# Exploring a minibinder, mutation by mutation

Our target was a bacterial nuclear transport factor 2 family protein.

Target sequence: MNTNENNNALVIAKAYFEAMANKDIEKLMTLVSDKVTTTSPLGNLEGRESFQNFAEGFARMINKLTLITAFGDNKEAVIVYHSNTIPVPDATVAEYIVVEDNKISSVQVIYDGTPFAAYAATQSKH

Starting binder sequence: HVDFDAMSEDELIEYLTDVYLEFFRRVAEELGEPLNQSDFAFLLHLARAGVKVFADAYGLSDDFVERFRRAMIREQKRRQRPGEDIDFEYFENQ

Backbone model:
């Protein structure tokens, strides 16, 4: 159940990244709590359903995720990775992950929105 | 180059909605499948992130991005094509 393993949140965060990079949503969902919150510059998603829905969409569009680094202890961790997806081939993402009762209880996603804004700058023909 | 200074906020939201929904359509083409609910969740997040950067650059209100999100949901629903499996009430309740 609960564990006193050294760097437990770091271990869980690395498993989280590996599951996402392998598009293994079933495994990913074993790592998150029922009440997981996901925070981004755009606001919050609450609960497992919102998290899974977002993660499934992301996974379908992944070409490759490459881990840059990960740090953490028993309670919290940060992963930093390069993200190549169909809509955005080149993004660097950081995720701050908190673990409670051996489950991810919150994720804060941190990114530069500039690559996503490129479509707003695209002129459309009438 | 579109002259954004000449557009009302409502006109700008319509413009951005058209731009991003056309982008979503092109992503669906590359996927080879109609967009599903999870696809829309991810792509809508990206669109909102892009519009947030845009809104900050043009001094638009905090409310602008939320109005954009609502317009995207409304217009995706209106333009929904056969095979798309999207529960729009899900997004309206977020």
């Amino acid at each position: 159940m609960n564990t006193n393993e050294n760097n437990n949140a770091l271990v869980i965060a690395k498993a989280y990244f590996e599951a996402m990079a392998n598009k293994d949503i079933e495994k990913l969902m074993t790592l998150v709590s029922d009440k997981v919150t996901t925070t981004s510059p755009l606001g919050n998603l609450e609960g497992r359903e919102s998290f899974q829905n977002f993660a499934e969409g992301f996974a379908r569009m992944i070409n490759k995720l490459t881990l840059i680094t990960a740090f953490g202890d028993n309670k919290e961790a940060v992963i930093v990775y390069h993200s190549n997806t169909i809509p955005v081939p080149d993004a660097t993402v950081a995720e701050y992950i908190v673990v409670e009762d051996n489950k991810i209880s919150s994720v804060q996603v941190i990114y530069d929105g500039t690559p996503f804004a490129a479509y707003a700058a695209t002129q459309s023909k009438h | 180059h579109v002259d954004f200074d000449a557009m009302s906020e409502d006109e700008l939201i319509e413009y951005l909605t058209d731009v991003y929904l056309e982008f979503f359509r092109r992503v669906a083409e590359e996927l080879g499948e109609p967009l599903n609910q999870s696809d829309f969740a991810f792509l809508l997040h990206l669109a909102r992130a892009g519009v947030k950067v845009f809104a900050d650059a043009y001094g638009l209100s905090d409310d602008f991005v939320e109005r954009f999100r609502r317009a995207m949901i409304r217009e995706q629903k209106r333009r929904q094509r056969p095979g798309e499996d999207i529960d729009f009430e899900y997004f309206e309740n977020q």

Every structure and binding outcome here was predicted by computer, not measured.

## 1. Q37N + R48M

It seemed from the prediction that the Q37N + R48M variant bound more strongly than the starting design. Both mutations sat in the binder's second helix. Gln37 had only grazed the target's Asn53, whereas the shorter Asn37 hydrogen-bonded to it. Met48 gave up arginine's hydrogen bond to the backbone of the target's Leu42, but kept a greasy contact that suits leucine. Either could have helped, and this variant became our working design.

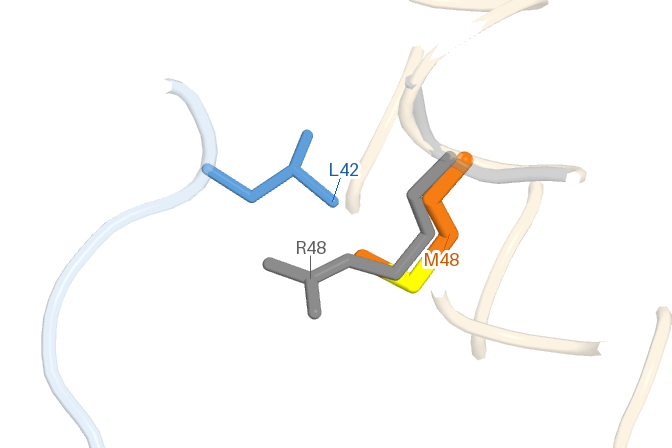
R48M beside the target's Leu42, with the old side chain gray, the new one orange and target residues blue. Only one of the repeated predictions is pictured each time, with dashes for its possible hydrogen bonds; the text counts only contacts that most of the models share.

## 2. L46R + V53F

With L46R + V53F in place, the binder was predicted to underperform the working design badly. In helix 2, Leu46 had nestled against the target's Pro87 and Phe116. Arginine traded Pro87 for Tyr111, bringing a charge into largely nonpolar surroundings. Val53 had fitted against the target's Gly113, Thr114 and Ala117, while phenylalanine kept only Thr114. Perhaps the ring was too bulky there. We kept neither.

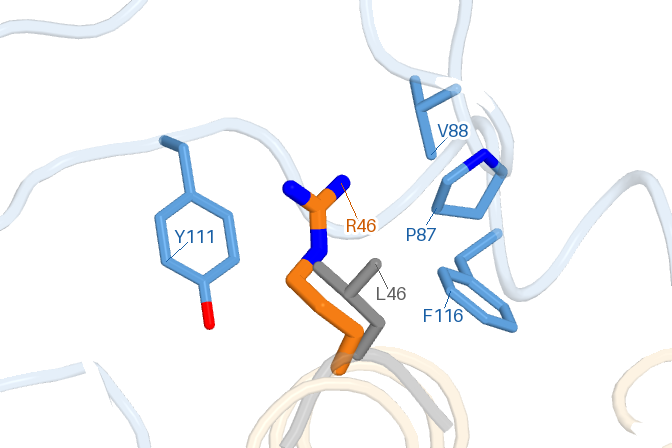
L46R among the target's Pro87, Val88, Tyr111 and Phe116.

## 3. F4Q + A41V

If F4Q + A41V was engineered in, the target was expected to find the binder an essentially unchanged partner. Near the binder's N-terminus, Gln4 lost phenylalanine's faint contact with the target's Ala120. In helix 2, Val41 leaned more fully on the target's Asn53 and Phe54 than alanine had, but the binder's Ser38 lost its backbone hydrogen bond to Asn53. Gains and losses may have cancelled, and the working design stood.

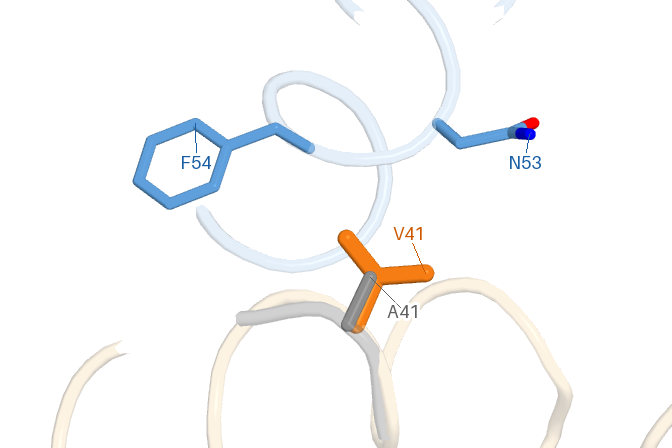
A41V next to the target's Asn53 and Phe54.

## 4. Y20N + L31H

The Y20N + L31H variant's predicted engagement with the target faded. In helix 1, Tyr20 had hydrogen-bonded to the backbone of the target's Phe116 and rested against Tyr119. Asparagine, much shorter, met only Ala120. Further along, His31 retained leucine's contact with the target's Ile86, though as a more polar partner. Losing tyrosine's reach was a plausible cause, and we dropped the pair.

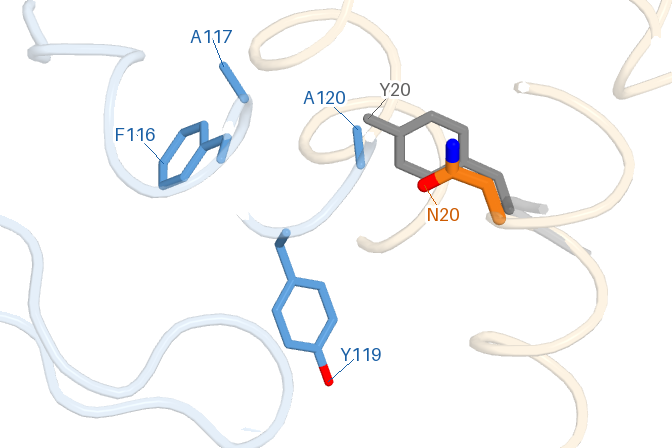
Y20N with the target's Phe116, Ala117, Tyr119 and Ala120.

## 5. L31F + D39P + L46I

Basically, L31F + D39P + L46I pushed predicted binding downward. Asp39, in the binder's second helix, had lain against the target's Arg60 and Met61 and formed a salt bridge with the arginine. Uncharged proline merely brushed them. The binder's Phe31 exchanged the target's Ile86 for Arg60, and its Ile46 exchanged Pro87 for Val88. The missing salt bridge was one suspect among several, and all three mutations were discarded.

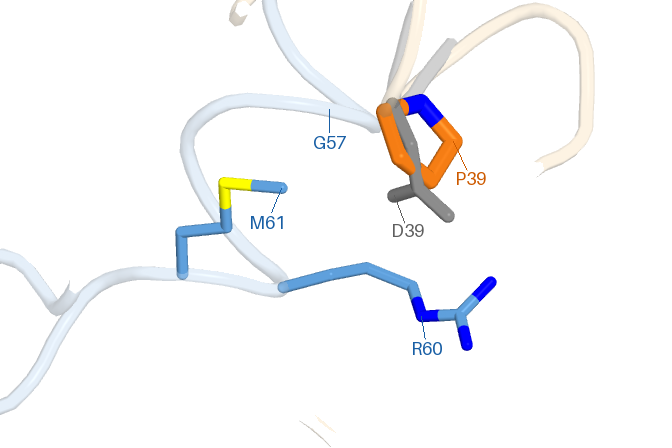
D39P facing the target's Gly57, Arg60 and Met61.

## 6. F23M + G50N

The F23M + G50N variant appeared, in the model, to bind less strongly than the working design. Phe23, in helix 1, had spanned the target's Pro87 and Tyr119, both good partners for an aromatic ring. Methionine only skimmed Pro87 and Phe116. In helix 2, Asn50 pressed against the target's Phe116 where glycine had hardly reached, yet the binder's Val19, Tyr20 and Val53 each lost a contact. We moved on without them.

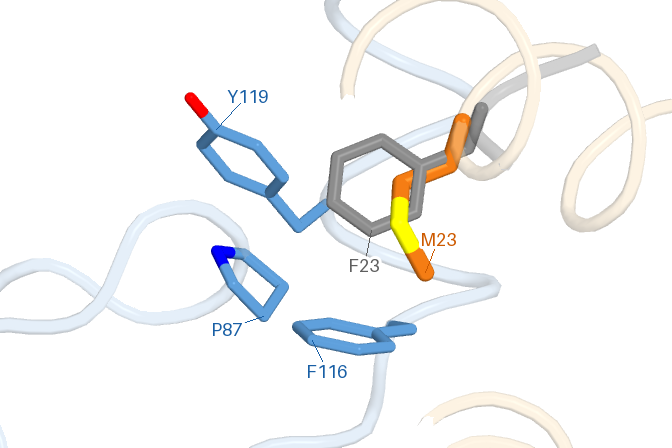
F23M near the target's Pro87, Phe116 and Tyr119.

## 7. E33D + K52L

Carrying E33D + K52L, the binder outperformed the working design in the prediction. In the loop after helix 1, Asp33 preserved glutamate's salt bridge to the target's Arg60 with a shorter side chain. In helix 2, Lys52 had touched the target's Leu42, and leucine covered Pro41 as well. A nonpolar residue plausibly suited that nonpolar loop, although the mutations were not tested separately. Both joined the working design.

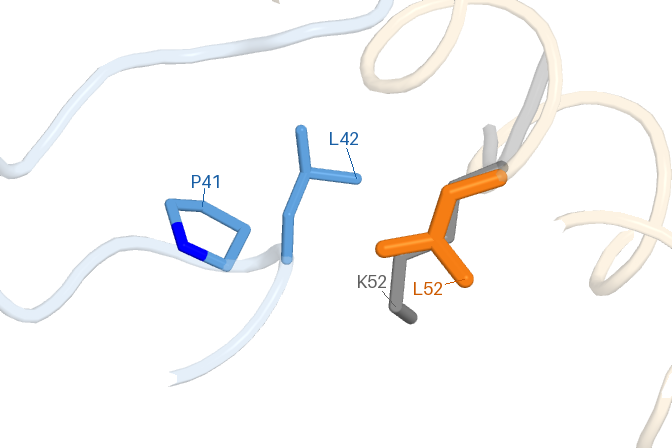
K52L against the target's Pro41 and Leu42.

## 8. H1S + R26E + S38G

Once H1S + R26E + S38G was built in, the target was predicted to find the binder a tighter partner. Would the contacts have told you that? Ser38, in helix 2, had hydrogen-bonded to the target's Asn53 and Glu56, and glycine made just a backbone bond to Asn53. The binder's Ser1 hardly met the target, and position 26 in helix 1 had no lasting contact before or after.

Elsewhere, though, the binder's Asp39, Phe42 and Leu46 gained contacts with the target's Arg60, Pro87 and Val88, respectively. Perhaps removing a side chain let the helix settle closer. All three mutations were carried forward.

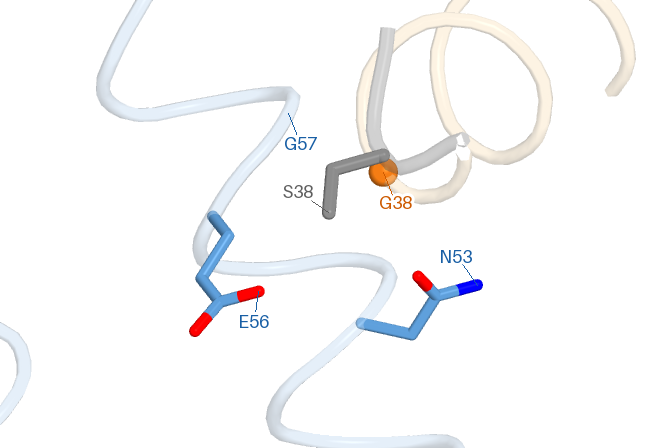
S38G alongside the target's Asn53, Glu56 and Gly57.

## 9. S1Y + V19H + D39S

The S1Y + V19H + D39S variant's modelled hold on the target weakened sharply. The binder's Ser39 could hydrogen-bond to the target's Arg60, but it lacked aspartate's charge and its contact with Met61. In helix 1, His19 loosened valine's contact with the target's Gln123, while the terminal Tyr1 stayed peripheral. New hydrogen bonds from the binder's Pro34 and Asn36 to Arg60 apparently could not compensate. The working design stayed.

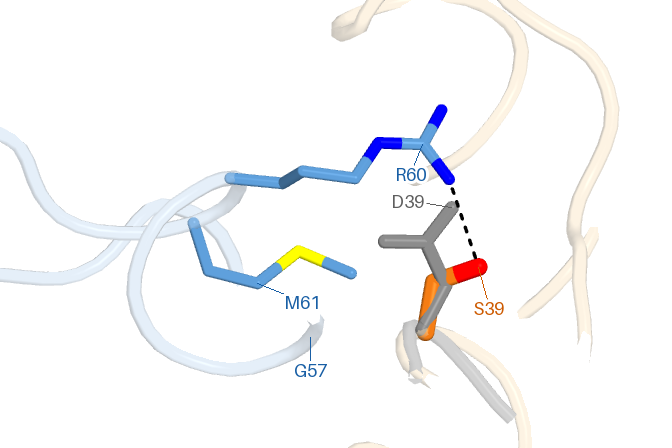
D39S with the target's Gly57, Arg60 and Met61.

## 10. Y20L + L52M

In short, Y20L + L52M drove predicted binding far down. The binder's Leu20 lay against the target's Tyr119 but had no hydroxyl to bond with the Phe116 backbone. Its Met52 kept leucine's contact with the target's Leu42 and also reached Pro41. Both replacements of Tyr20 had now lost the same hydrogen bond, suggesting that it mattered, although each came with a second mutation. We left this pair behind.

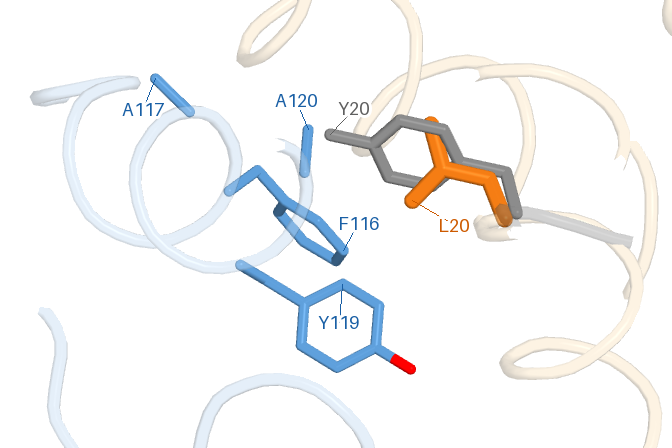
Y20L beside the target's Phe116, Ala117, Tyr119 and Ala120.

## 11. E30Q + D39Q

It seemed that the E30Q + D39Q variant bound far less strongly, as modelled, than the working design. The binder's Glu30, in helix 1, had rested on the target's Ile86, and its Asp39 had paired with Arg60. Two negative charges disappeared together, which may have mattered near that arginine. However, the variant could not be placed reliably on the target, so its contacts were unknown. It was set aside.

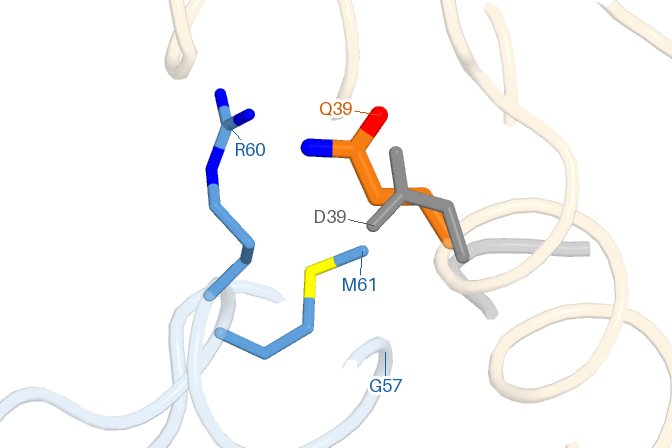
D39Q with the target's Gly57, Arg60 and Met61.

## 12. L16D + F23D + A49D

With L16D + F23D + A49D installed, the binder's predicted performance fell far below the working design's. Ala49, in helix 2, had tucked against the target's Tyr111 and Phe116. Aspartate hydrogen-bonded to Tyr111 and touched Leu42, but left Phe116, and the binder's His45 lost its own bond to Tyr111. In helix 1, Asp23 lost the target's Pro87, while position 16 remained marginal. Shielding carboxylates from water is costly, which probably counted here. None was retained.

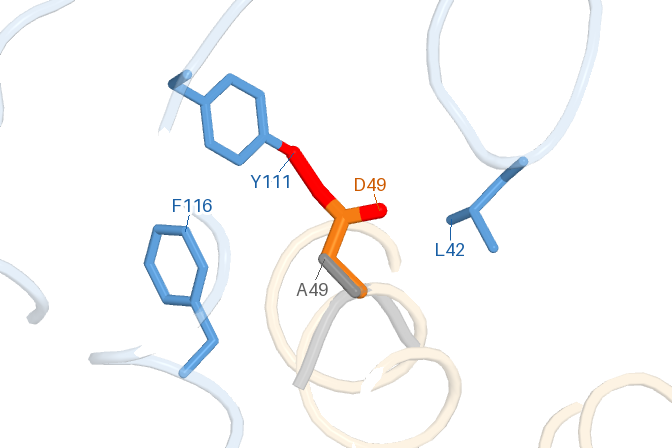
A49D among the target's Leu42, Tyr111 and Phe116.

## 13. F42Y + H45L

Given F42Y + H45L, the target was expected to find the binder a much looser partner. The binder's Phe42, in helix 2, had sat among the target's Phe54, Gly57, Phe58, Met61 and Pro87. Tyrosine kept all but Gly57, yet brought a hydroxyl into a hydrophobic pocket. A turn away, Leu45 still met the target's Leu42 and Phe54, but lost histidine's contact and hydrogen bond with Tyr111. Either mismatch could have been responsible, and we kept the working design.

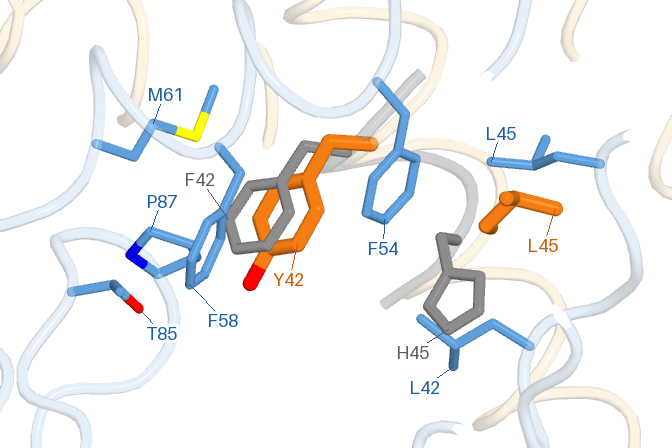
F42Y + H45L with the target's Leu42, Leu45, Phe54, Phe58, Met61, Thr85 and Pro87.

## 14. F23M + G38Y

The F23M + G38Y variant's computed engagement with the target declined. This time the binder's Met23 retained the target's Pro87 and Tyr119, so lost contacts there could not explain both methionine results. The binder's Tyr38 lay across the target's Asn53 and Glu56, but the hydrogen bonds from positions 37 and 38 to Asn53 vanished. The large ring may have propped helix 2 away. Neither mutation stayed.

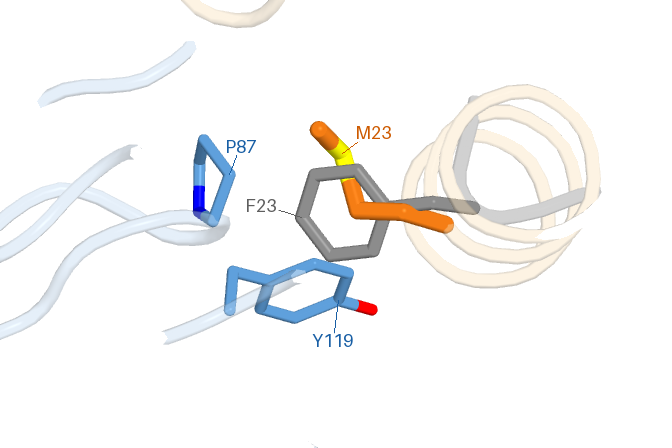
F23M with the target's Pro87 and Tyr119.

## 15. N37Q + H45E

Put simply, N37Q + H45E lowered predicted binding. Restoring the binder's Gln37 removed the hydrogen bond to the target's Asn53, and the backbone bond from neighboring Gly38 went too. The binder's Glu45 hydrogen-bonded to the target's Ser40 and Tyr111, but no longer lay against Tyr111 as histidine had. A charge beside the target's Leu42 and Phe54 may have cost more than those bonds repaid. The working design held.

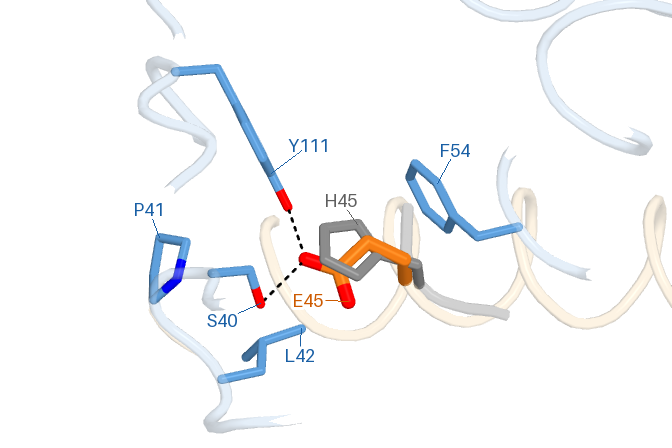
H45E among the target's Ser40, Pro41, Leu42, Phe54 and Tyr111.

## 16. S1A + F91P

The prediction suggested that the S1A + F91P variant bound much less strongly than the working design. Direct contacts explained little. The binder's first residue only skirted the target's Ser124 region either way, and Pro91 lost just phenylalanine's light touch on Asn53. Proline might have disturbed the binder's fourth helix and its support for the interface, since Asn37, Phe42 and Leu46 in helix 2 all lost contacts. We passed over both mutations.

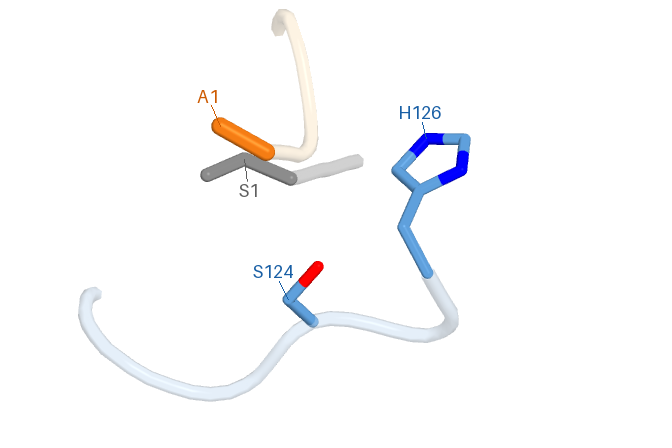
S1A near the target's Ser124 and His126.

## 17. N36S + D39R

With N36S + D39R present, the binder was predicted to trail the working design by a wide margin. The binder's Arg39 still fitted against the target's Arg60 and Met61, but like charges now stood where the salt bridge had been, and repulsion seemed likely. In the preceding loop, Ser36 lost asparagine's slight contact with Arg60. The binder's Val27 and Glu30 also let go of the target's Met61 and Ile86. We did not adopt the pair.

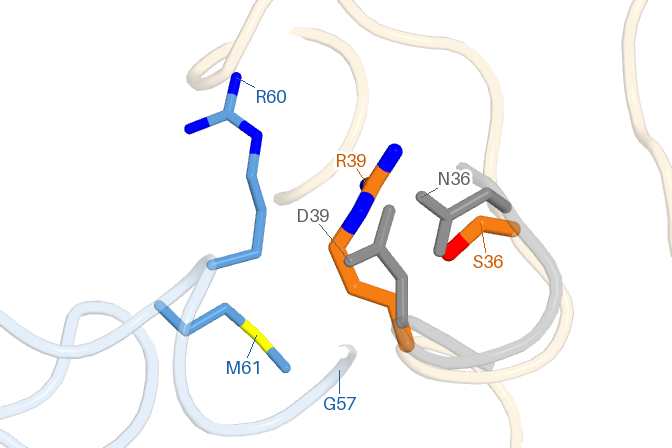
D39R + N36S with the target's Gly57, Arg60 and Met61.

## 18. L16E + F23G + M48R

If L16E + F23G + M48R was introduced, the target was predicted to find the binder a far weaker partner. The binder's Arg48 regained its hydrogen bond to the backbone of the target's Leu42, and Glu16 remained on the fringe. Gly23, however, abandoned the target's Pro87 and Tyr119, and the binder's Tyr20 lost its bond to Phe116. Removing the ring probably left a gap and may have loosened helix 1. These mutations were dropped.

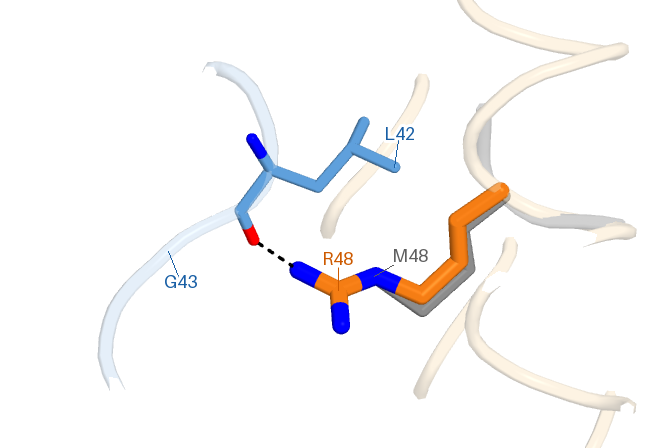
M48R beside the target's Leu42 and Gly43.

## What this target wanted from a binder

The best design came from step 8 and carried H1S + R26E + E33D + Q37N + S38G + R48M + K52L. It was predicted to bind far better than the starting design, with a confidently modelled interface.

Final binder sequence: SVDFDAMSEDELIEYLTDVYLEFFREVAEELGDPLNNGDFAFLLHLAMAGVLVFADAYGLSDDFVERFRRAMIREQKRRQRPGEDIDFEYFENQ

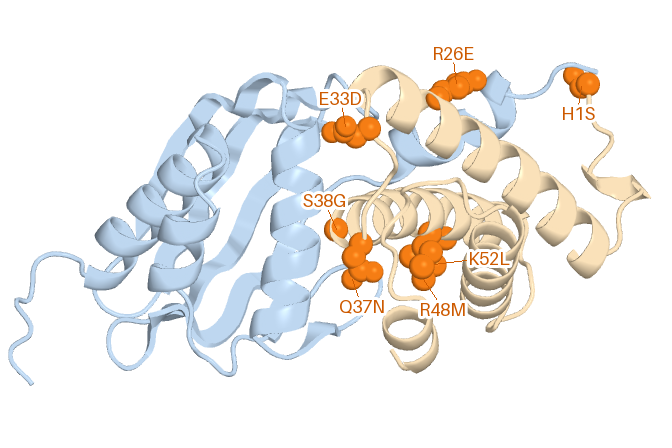
The final complex, with the target pale blue, the binder pale orange and side chains that differ from the start as orange spheres.

So what should you take away? Mutations always came in groups, so these preferences were inferred. The predictions favored a nonpolar center on helix 2, with the binder's Phe42, Leu43 and Leu46 covering the target's surface around Phe54, Met61, Pro87 and Phe116. They favored small residues at binder positions 49 and 53, and nonpolar ones at 48 and 52 against the target's Leu42. On helix 1, they favored Phe23 between the target's Pro87 and Tyr119, with Val27 and Leu31 near Met61 and Ile86.

Around that center, the predictions favored specific polar partners. The binder's Tyr20 reached the target's Phe116 backbone, His45 met Tyr111, and Asn37 and Gly38 bonded to Asn53. Acidic residues at binder positions 33 and 39 paired with the target's Arg60, and every variant that replaced Asp39 fared worse.

The predictions argued against charges at binder positions 23, 45, 46 and 49, a positive charge facing the target's Arg60, bulky rings at 38 and 53, and proline in helix 4. A new hydrogen bond did not, by itself, signal better predicted binding.